The target was a GntR family transcriptional regulator from Clostridium algidicarnis: MLDLNSDKSIYIQISDTIENEILKGNLKEDDRSPSTNEFAKIYKINPATAGKGLNILVEEEILYKKRGIGMFVAKGARDKILKKRQEAFFKETIPELIREAKMLEVKDSEIIKVIENYNGGEG

The starting binder was a nanobody: QVQLQESGGGLVQPGGSLRLSCAASGLTSTNNLMSWYRQAPGKERELVATTDYDESYTQYADSVKGRFTISRDNAKNTVSLQMNSLKPEDTAVYYCNLDVVEGGDFYHYWGQGTQVTVSS

The two are predicted to dock like this:
């Protein structure tokens, strides 16, 4: 979900979209990920920005480098992404939702009802 | 949704040639890389060649430089791999791969693979 008009930094969006392919199972352990220059080319963005997004994943050991060959999906990458995303969900996403709900005077029961009735059809 | 279909594999003598082809049905974005990978029994999958939409960026594995040529026919959304001077070491399943950005989202697709066997 790269959105150049978003408040979210482009390099974080690049990191997130790669993580999504890993979560979906489309990019598997030891698969080659496109390089910094290759991502920059297909996203039509500055190589420094693409590199920043990929380096986040390397520092988090979601990707690893083989010198002269490229970047690859690390062992256990999917589990690390899930853990990180779950922590961010409860530490950031849920509090932000609660703050907005309070500002709008939305009752907790209304939120719970929407959650219970949602079947996730739009993913 | 994009689907990749490889063809052109087979049995060939050392020193011979084969041409692999991969058709990408459903591909509409020009912001893509098409690649060939290969996996020999008991070995990790390795990049063989990659190229972008207009072939301004092309990369080859050192082991195939000068023998293999990647090319595209964008009217048919097809990537081809011309393999010359084949060696027994080139025996592997060859996979087509597509990395594409569409609507700001990144997608990663694999074909089912085609067997190349170079008899020693």
């Amino acid at each position: 979900m790269l959105d150049l008009n978003s408040d979210k930094s482009i390099y974080i969006q690049i990191s997130d979209t790669i993580e999504n392919e890993i979560l979906k199972g489309n990019l598997k352990e030891d698969d080659r990920s496109p390089s910094t220059n290759e991502f920059a080319k297909i996203y039509k963005i500055n190589p420094a920005t693409a590199g920043k997004g990929l380096n986040i994943l390397v520092e988090e050991e979601i990707l690893y480098k083989k010198r002269g060959i490229g970047m690859f999906v690390a062992k256990g990458a999917r589990d690390k992404i899930l853990k990180k995303r779950q922590e961010a969900f409860f530490k950031e996403t849920i509090p932000e939702l609660i703050r907005e709900a309070k500002m709008l005077e939305v009752k907790d029961s209304e939120i719970i009802k929407v959650i219970e009735n949602y079947n996730g059809g739009e993913g | 949704q994009v689907q990749l279909q490889e063809s052109g594999g087979g049995l060939v003598q050392p020193g011979g040639s084969l041409r692999l082809s991969c058709a990408a049905s459903g591909l509409t974005s020009t912001n893509n890389l098409m690649s060939w990978y290969r996996q020999a029994p008991g070995k990790e999958r390795e990049l063989v060649a990659t190229t972008d939409y207009d072939e301004s960026y092309t990369q080859y594995a050192d082991s195939v430089k000068g023998r293999f040529t990647i090319s595209r026919d964008n009217a048919k959304n097809t990537v081809s791999l011309q393999m010359n001077s084949l060696k027994p070491e080139d025996t592997a399943v060859y996979y087509c791969n597509l990395d594409v950005v569409e609507g700001g989202d990144f997608y990663h697709y694999w074909g089912q693979g085609t067997q190349v066997t170079v008899s020693s």

The site combined helical target residues, including E21 and most of the stretch from N37 to Y43, with loop residues such as L27, R32, P34 and K44. In the nanobody's CDR3, F106 lay against target E21, P34, F39, I42 and Y43, with V101 beside the last two. CDR1 met target E38, I42 and K44, CDR2 met E38 and K41, and the framework rested on D31 and R32.

Numbering runs sequentially along each chain, without an antibody scheme, and residues belong to the binder unless assigned to the target. All structures and effects on binding described here came from computation rather than experiment. Each mutant was built on the best design so far and compared with it.

The substitution E55G, in CDR2, made predicted binding much weaker. E55 had no lasting contact with the target, and the mutant could not be placed with confidence, so contacts did not explain the loss. Glycine may have made the loop too flexible.

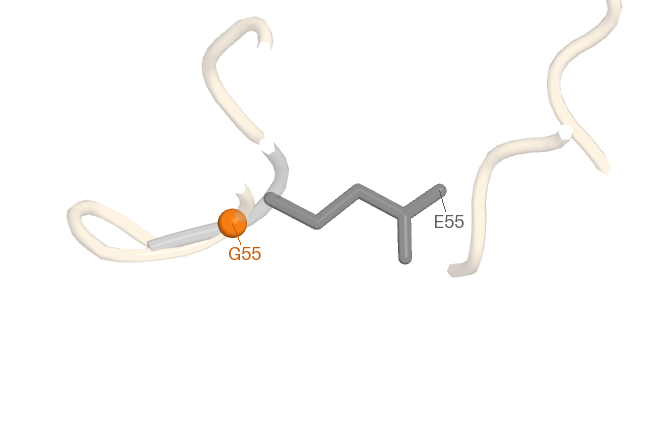
E55G, with no target residue near enough to draw; close-ups show the old side chain in gray, the new one in orange and target residues in blue. The close-ups each come from a single predicted structure, whose polar contacts are dashed; the text goes by what most predictions agree on, which may be fewer bonds.

N32L, in CDR1, was predicted to destabilize the complex. N32 had only grazed target I42, and although leucine might seem a good partner for isoleucine, no reliable binding geometry emerged. The asparagine may have mattered more for the shape of its own loop.

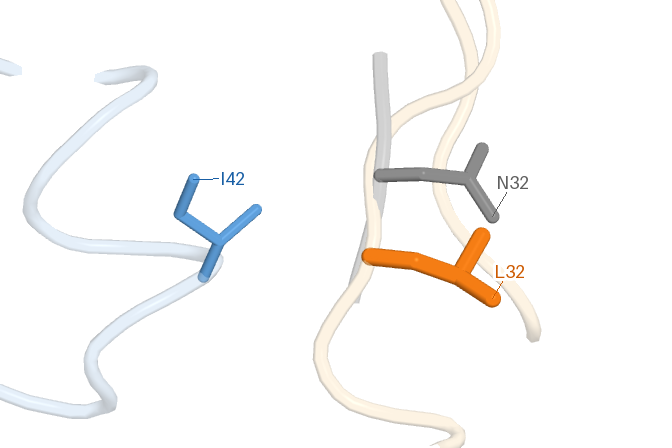
N32L beside target I42.

Together, N31D and Y57R gave a large predicted loss. N31 had touched target I42 and hydrogen-bonded to K44, while Y57 had lain along target E38 and K41 and hydrogen-bonded to E38. The mutant's placement was uncertain. Arginine might pair with target E38 but could also repel K41, and neither substitution could be blamed alone.

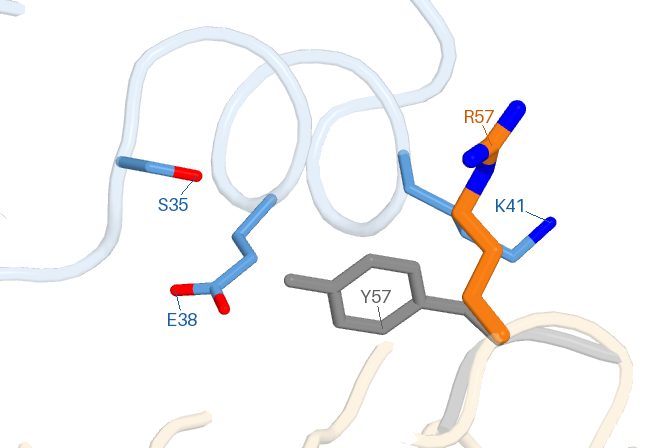
Y57R with target S35, E38 and K41, the mutant overlaid on the earlier design's pose.

With D54E, in CDR2, computed binding went up. Neither side chain made a persistent target contact, and the visible changes were in CDR3. There the G104 backbone traded its hydrogen bond to target L2 for one to Y43, and D105 let go of target M1. The benefit may therefore have been indirect. This mutant became the best design so far.

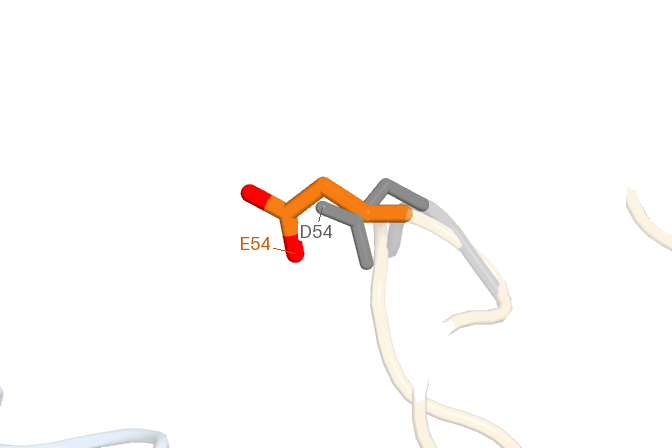
D54E, with no target residue within drawing range.

The CDR3 pair D105N and H108R was predicted to stabilize the complex. Position 105 stayed peripheral, brushing target T17, Y43 and now Q13. Like the histidine, R108 lay against target N26 and L27 and made a backbone hydrogen bond to E21. It added a backbone bond to target N26 and reached the backbone of R32, as suits a long hydrogen-bond donor. That reach plausibly helped, though the substitutions were not separated. Both were kept, despite framework R45 now lying near the like charge of target K28.

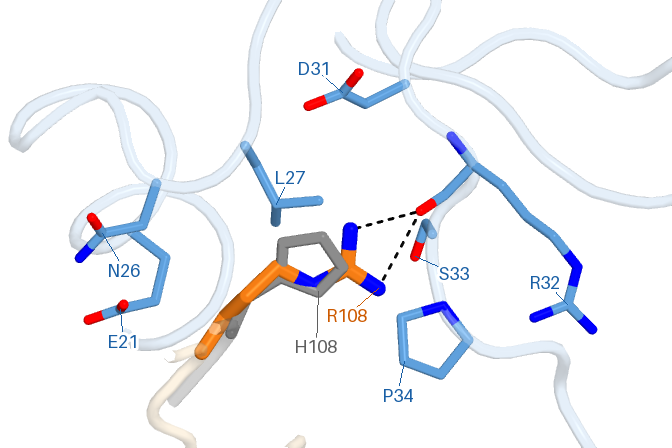
H108R among target E21, N26, L27, D31, R32, S33 and P34.

Predicted binding was far weaker with V101M and Y107D, and no dependable pose was found. V101 had fitted against target I42 and Y43, where a longer methionine might crowd the interface. Y107 had skimmed target E21 and K24, so aspartate could have faced repulsion from the glutamate. Either might account for the loss.

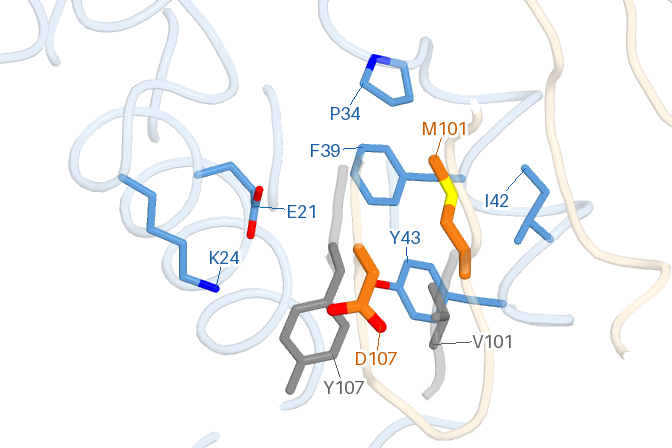
V101M and Y107D with target E21, K24, P34, F39, I42 and Y43.

N105G with R108T sent computed binding sharply down. G105 still brushed target T17 and Y43. T108 kept the backbone bond to target E21 and contact with N26, but lost L27 and the bonds to N26 and R32. The binder also shifted, breaking N31's hydrogen bond to target K44. Threonine was probably too short to replace arginine here, although glycine may also have loosened the loop.

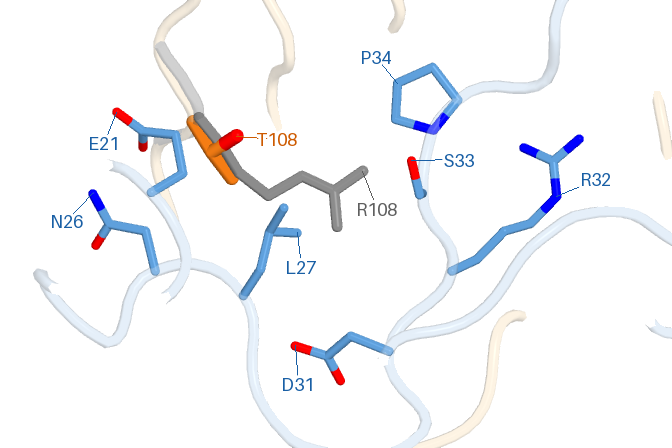
R108T with target E21, N26, L27 and R32 and their neighbors.

Combining N31S with the reversion R108H produced a predicted loss. The smaller serine made only glancing contact with target I42 and K44, without the hydrogen bond. H108 held on to target E21 and L27 but gave up N26 and R32. Both positions thus lost reach, which apparently outweighed any relief from R45 no longer sitting near target K28.

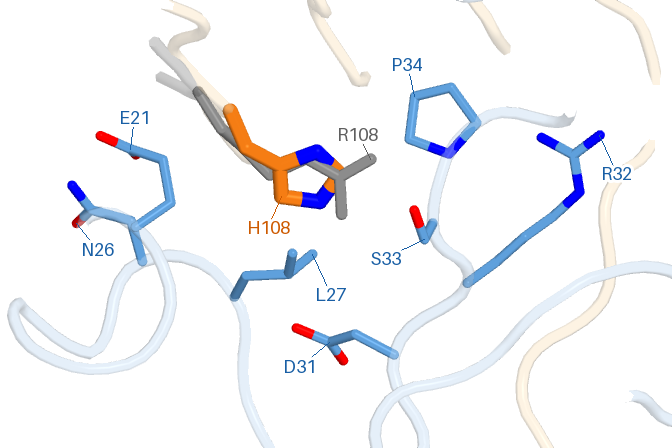
R108H near target E21, N26, L27 and R32.

L33K and Y107R were predicted to destabilize the complex severely. L33 had covered target E38 and I42, while Y107 had been marginal, and the mutant had no trustworthy pose. Lysine might complement the glutamate, but placing a charge against isoleucine is a likely cost. The arginine's share could not be separated out.

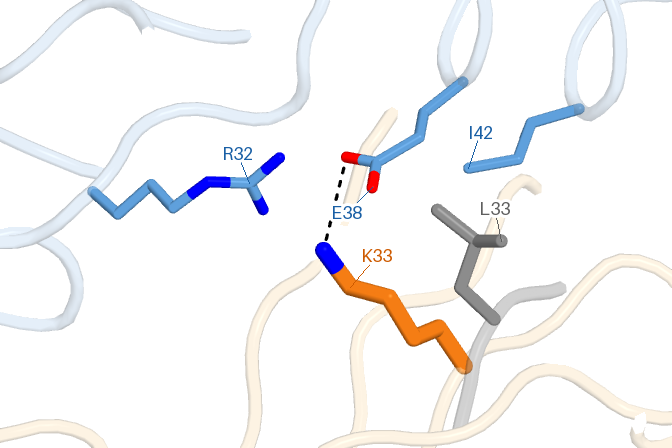
L33K with target R32, E38 and I42.

On its own, D99T in CDR3 caused a large predicted loss. D99 had rested against target P34, and with threonine the binder could not be positioned reliably. So modest a contact hardly explained the result. The short carboxylate may also have helped organize CDR3.

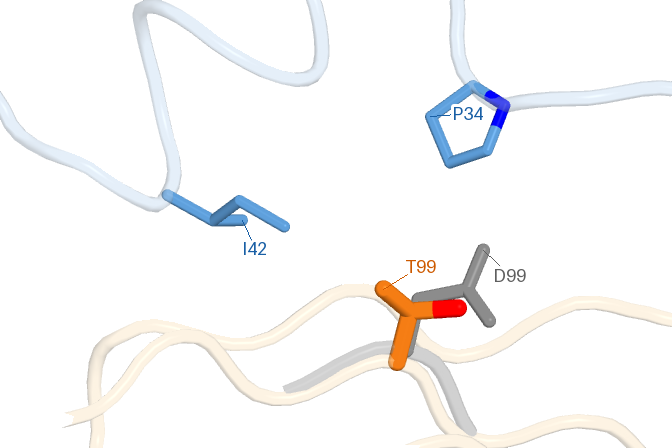
D99T near target P34 and I42, the mutant superimposed on the earlier design's pose.

Y107K left computed binding about level. The lysine lightly touched target E21 without forming a salt bridge and lost the tyrosine's faint contact with K24, while R45 was no longer close to target K28. The aromatic ring was evidently dispensable at this edge position, but the substitution was not carried forward.

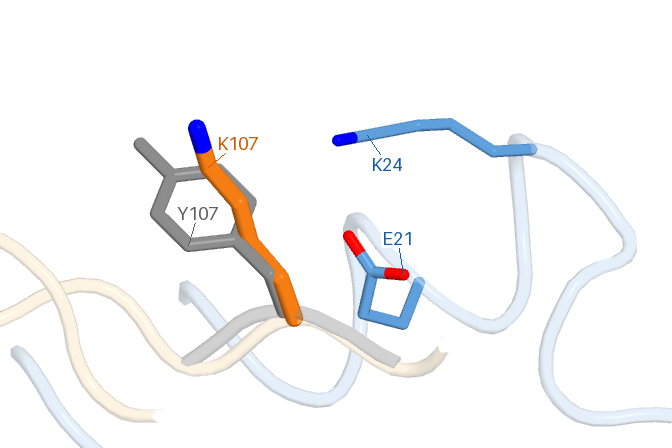
Y107K beside target E21 and K24.

For Y57F with D99E, predicted binding was much weaker, and the pose was unresolved. Both changes looked conservative. Phenylalanine removed the hydroxyl available to bond with target E38, and glutamate lengthened the side chain that had met target P34. The earlier D99T result made position 99 a suspect, without establishing its role here.

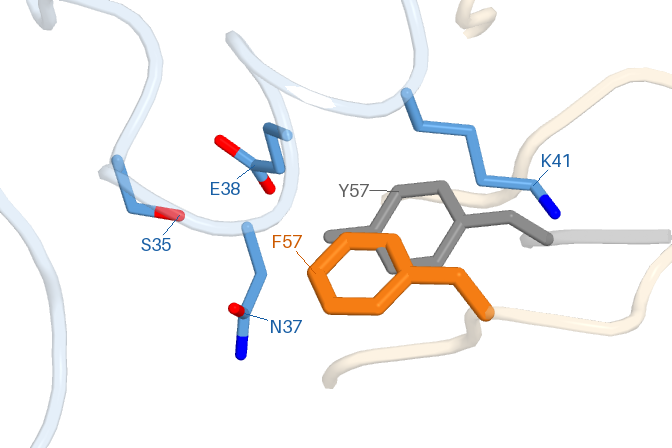
Y57F with target S35, N37, E38 and K41.

N32Y and V101Q lowered computed binding steeply. Y32, like asparagine, scarcely reached target I42. Q101 stayed against target I42 and Y43 and added a hydrogen bond to the I42 backbone, while S56 gained one to target K41. However, N31 lost its contact with target I42, and D99 came off P34. The new bonds apparently did not make up for poorer packing and a polar amide on a hydrophobic patch.

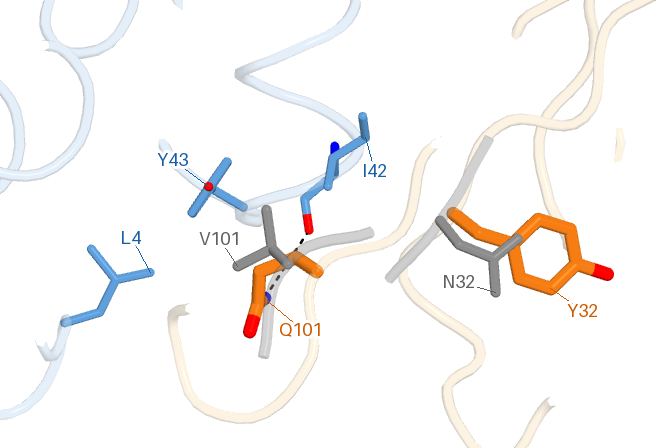
V101Q and N32Y with target L4, I42 and Y43.

The CDR2 substitutions D52Y and Y57T were predicted to destabilize the complex. Y52 leaned on target K41 but could not replace the aspartate's salt bridge. T57 hydrogen-bonded to that lysine but abandoned target E38. Lost charge pairing and reduced coverage of the helix were both plausible causes.

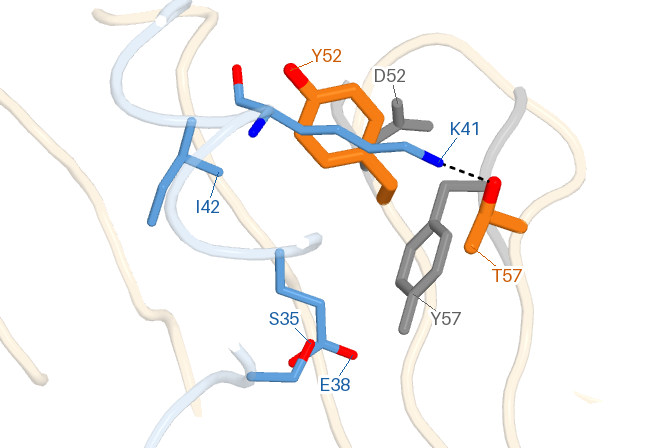
Y57T and D52Y with target S35, E38, K41 and I42.

Y57M with F106Y brought a predicted gain. Methionine gave up the hydrogen bond to target E38, but its flexible chain lay along N37 as well as E38 and K41. Y106 retained the phenylalanine's backbone bonds to target T17 and Y43 and its contacts with T17, I18, E21, P34, F39 and Y43, while exchanging I42 for L27.

Elsewhere, L33 reached target P34, and R45 was no longer near target K28. E54 now formed a salt bridge to target K41, and S56 a hydrogen bond to the same lysine. The interface seemed to have settled into a better overall fit, which could not be credited to either substitution alone. Both entered the best design so far.

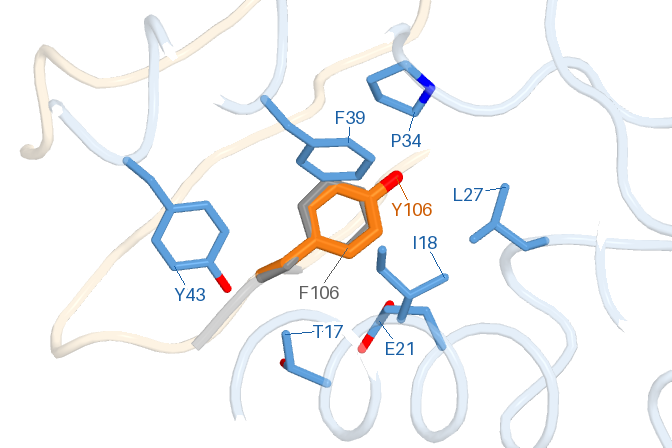
F106Y among target T17, I18, E21, L27, P34, F39 and Y43.

With D52P and Y106H, computed binding fell heavily, and no convincing pose remained. Proline removed a charge partner of target K41 and would constrain the CDR2 backbone. Histidine put a smaller, more polar ring where tyrosine had met target I18, L27, P34 and F39. Either change could have undermined the interface.

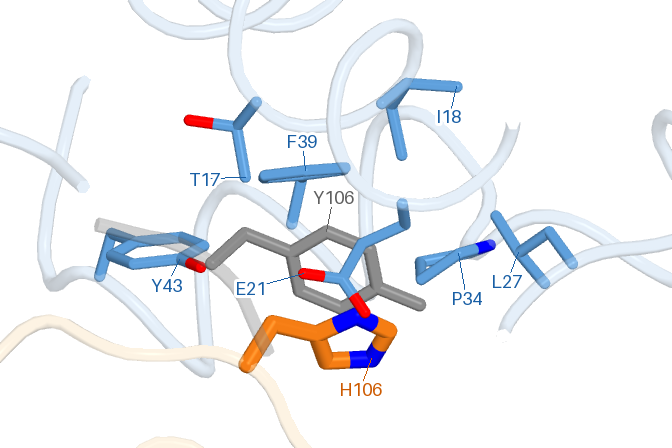
Y106H with target T17, I18, E21, L27, P34, F39 and Y43.

G103Y and G104R, in CDR3, made little difference to predicted binding. Position 103 still had no regular target contact. R104 preserved the backbone bond to target Y43 and added contact with I10. This part of the loop apparently had room for bulky side chains but little use for them, and neither was retained.

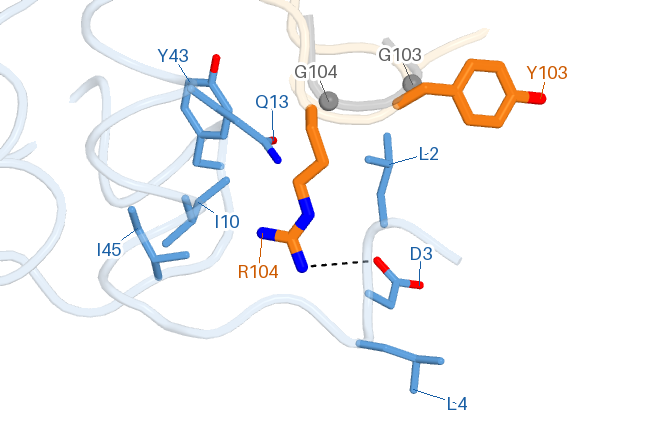
G104R and G103Y near target residues including I10, Q13 and Y43.

After N31R, predicted binding was essentially unchanged. Arginine kept the contacts with target I42 and K44 and hydrogen-bonded to the Y43 backbone instead of to K44. It also brought a positive charge close to that lysine, so the effects may have cancelled. N31 stayed.

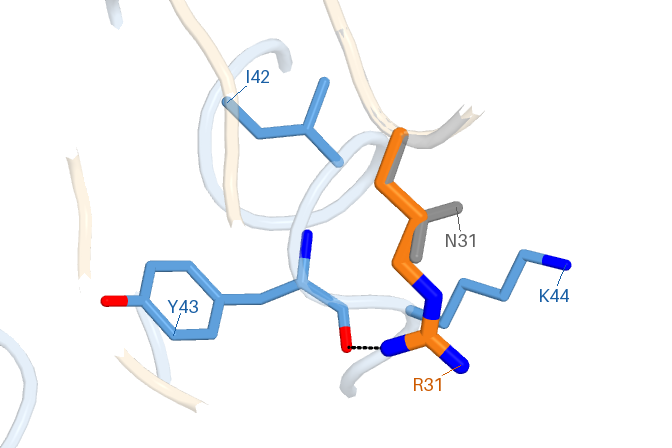
N31R with target I42, Y43 and K44.

The best design overall carried D54E, Y57M, D105N, F106Y and H108R. Its interface was modelled with confidence, and its predicted binding was much stronger than that of the starting nanobody.

Its sequence was: QVQLQESGGGLVQPGGSLRLSCAASGLTSTNNLMSWYRQAPGKERELVATTDYEESMTQYADSVKGRFTISRDNAKNTVSLQMNSLKPEDTAVYYCNLDVVEGGNYYRYWGQGTQVTVSS

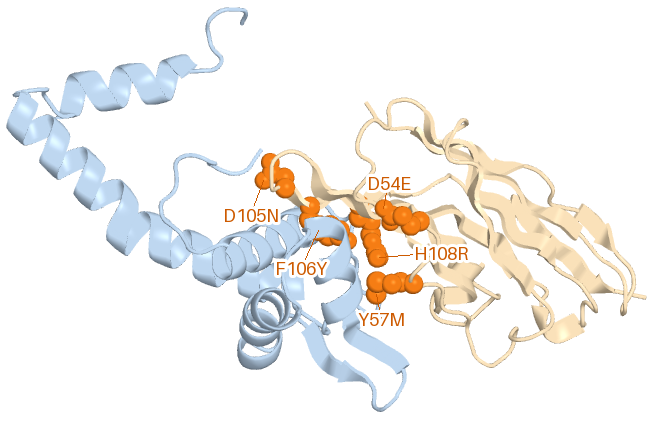
The final complex, with the target in pale blue, the binder in pale orange and side chains that differ from the start as orange spheres.

For this target, the predictions favored a large aromatic at binder position 106, against target I18, L27, P34, F39 and Y43, supported by nonpolar L33 and V101 around target I42. They favored acidic D52 and E54 with a hydrogen-bonding S56 around target K41, and a side chain at 57 that could lie along target E38 and K41, such as methionine. At 108 they favored a long donor reaching the target's N26 to R32 loop, and at 31 a polar side chain long enough to hydrogen-bond near target K44. Several of these preferences rested on paired substitutions and remained inferences.

The clearest changes to avoid were E55G, N32L and D99T, each a predicted loss by itself despite little or no direct contact at that position. Paired mutants also argued against polar or charged replacements on the hydrophobic patch, against removing the acid at 52, and against shortening R108. Positions 103, 104 and 107 accepted some very different side chains, but with no predicted gain.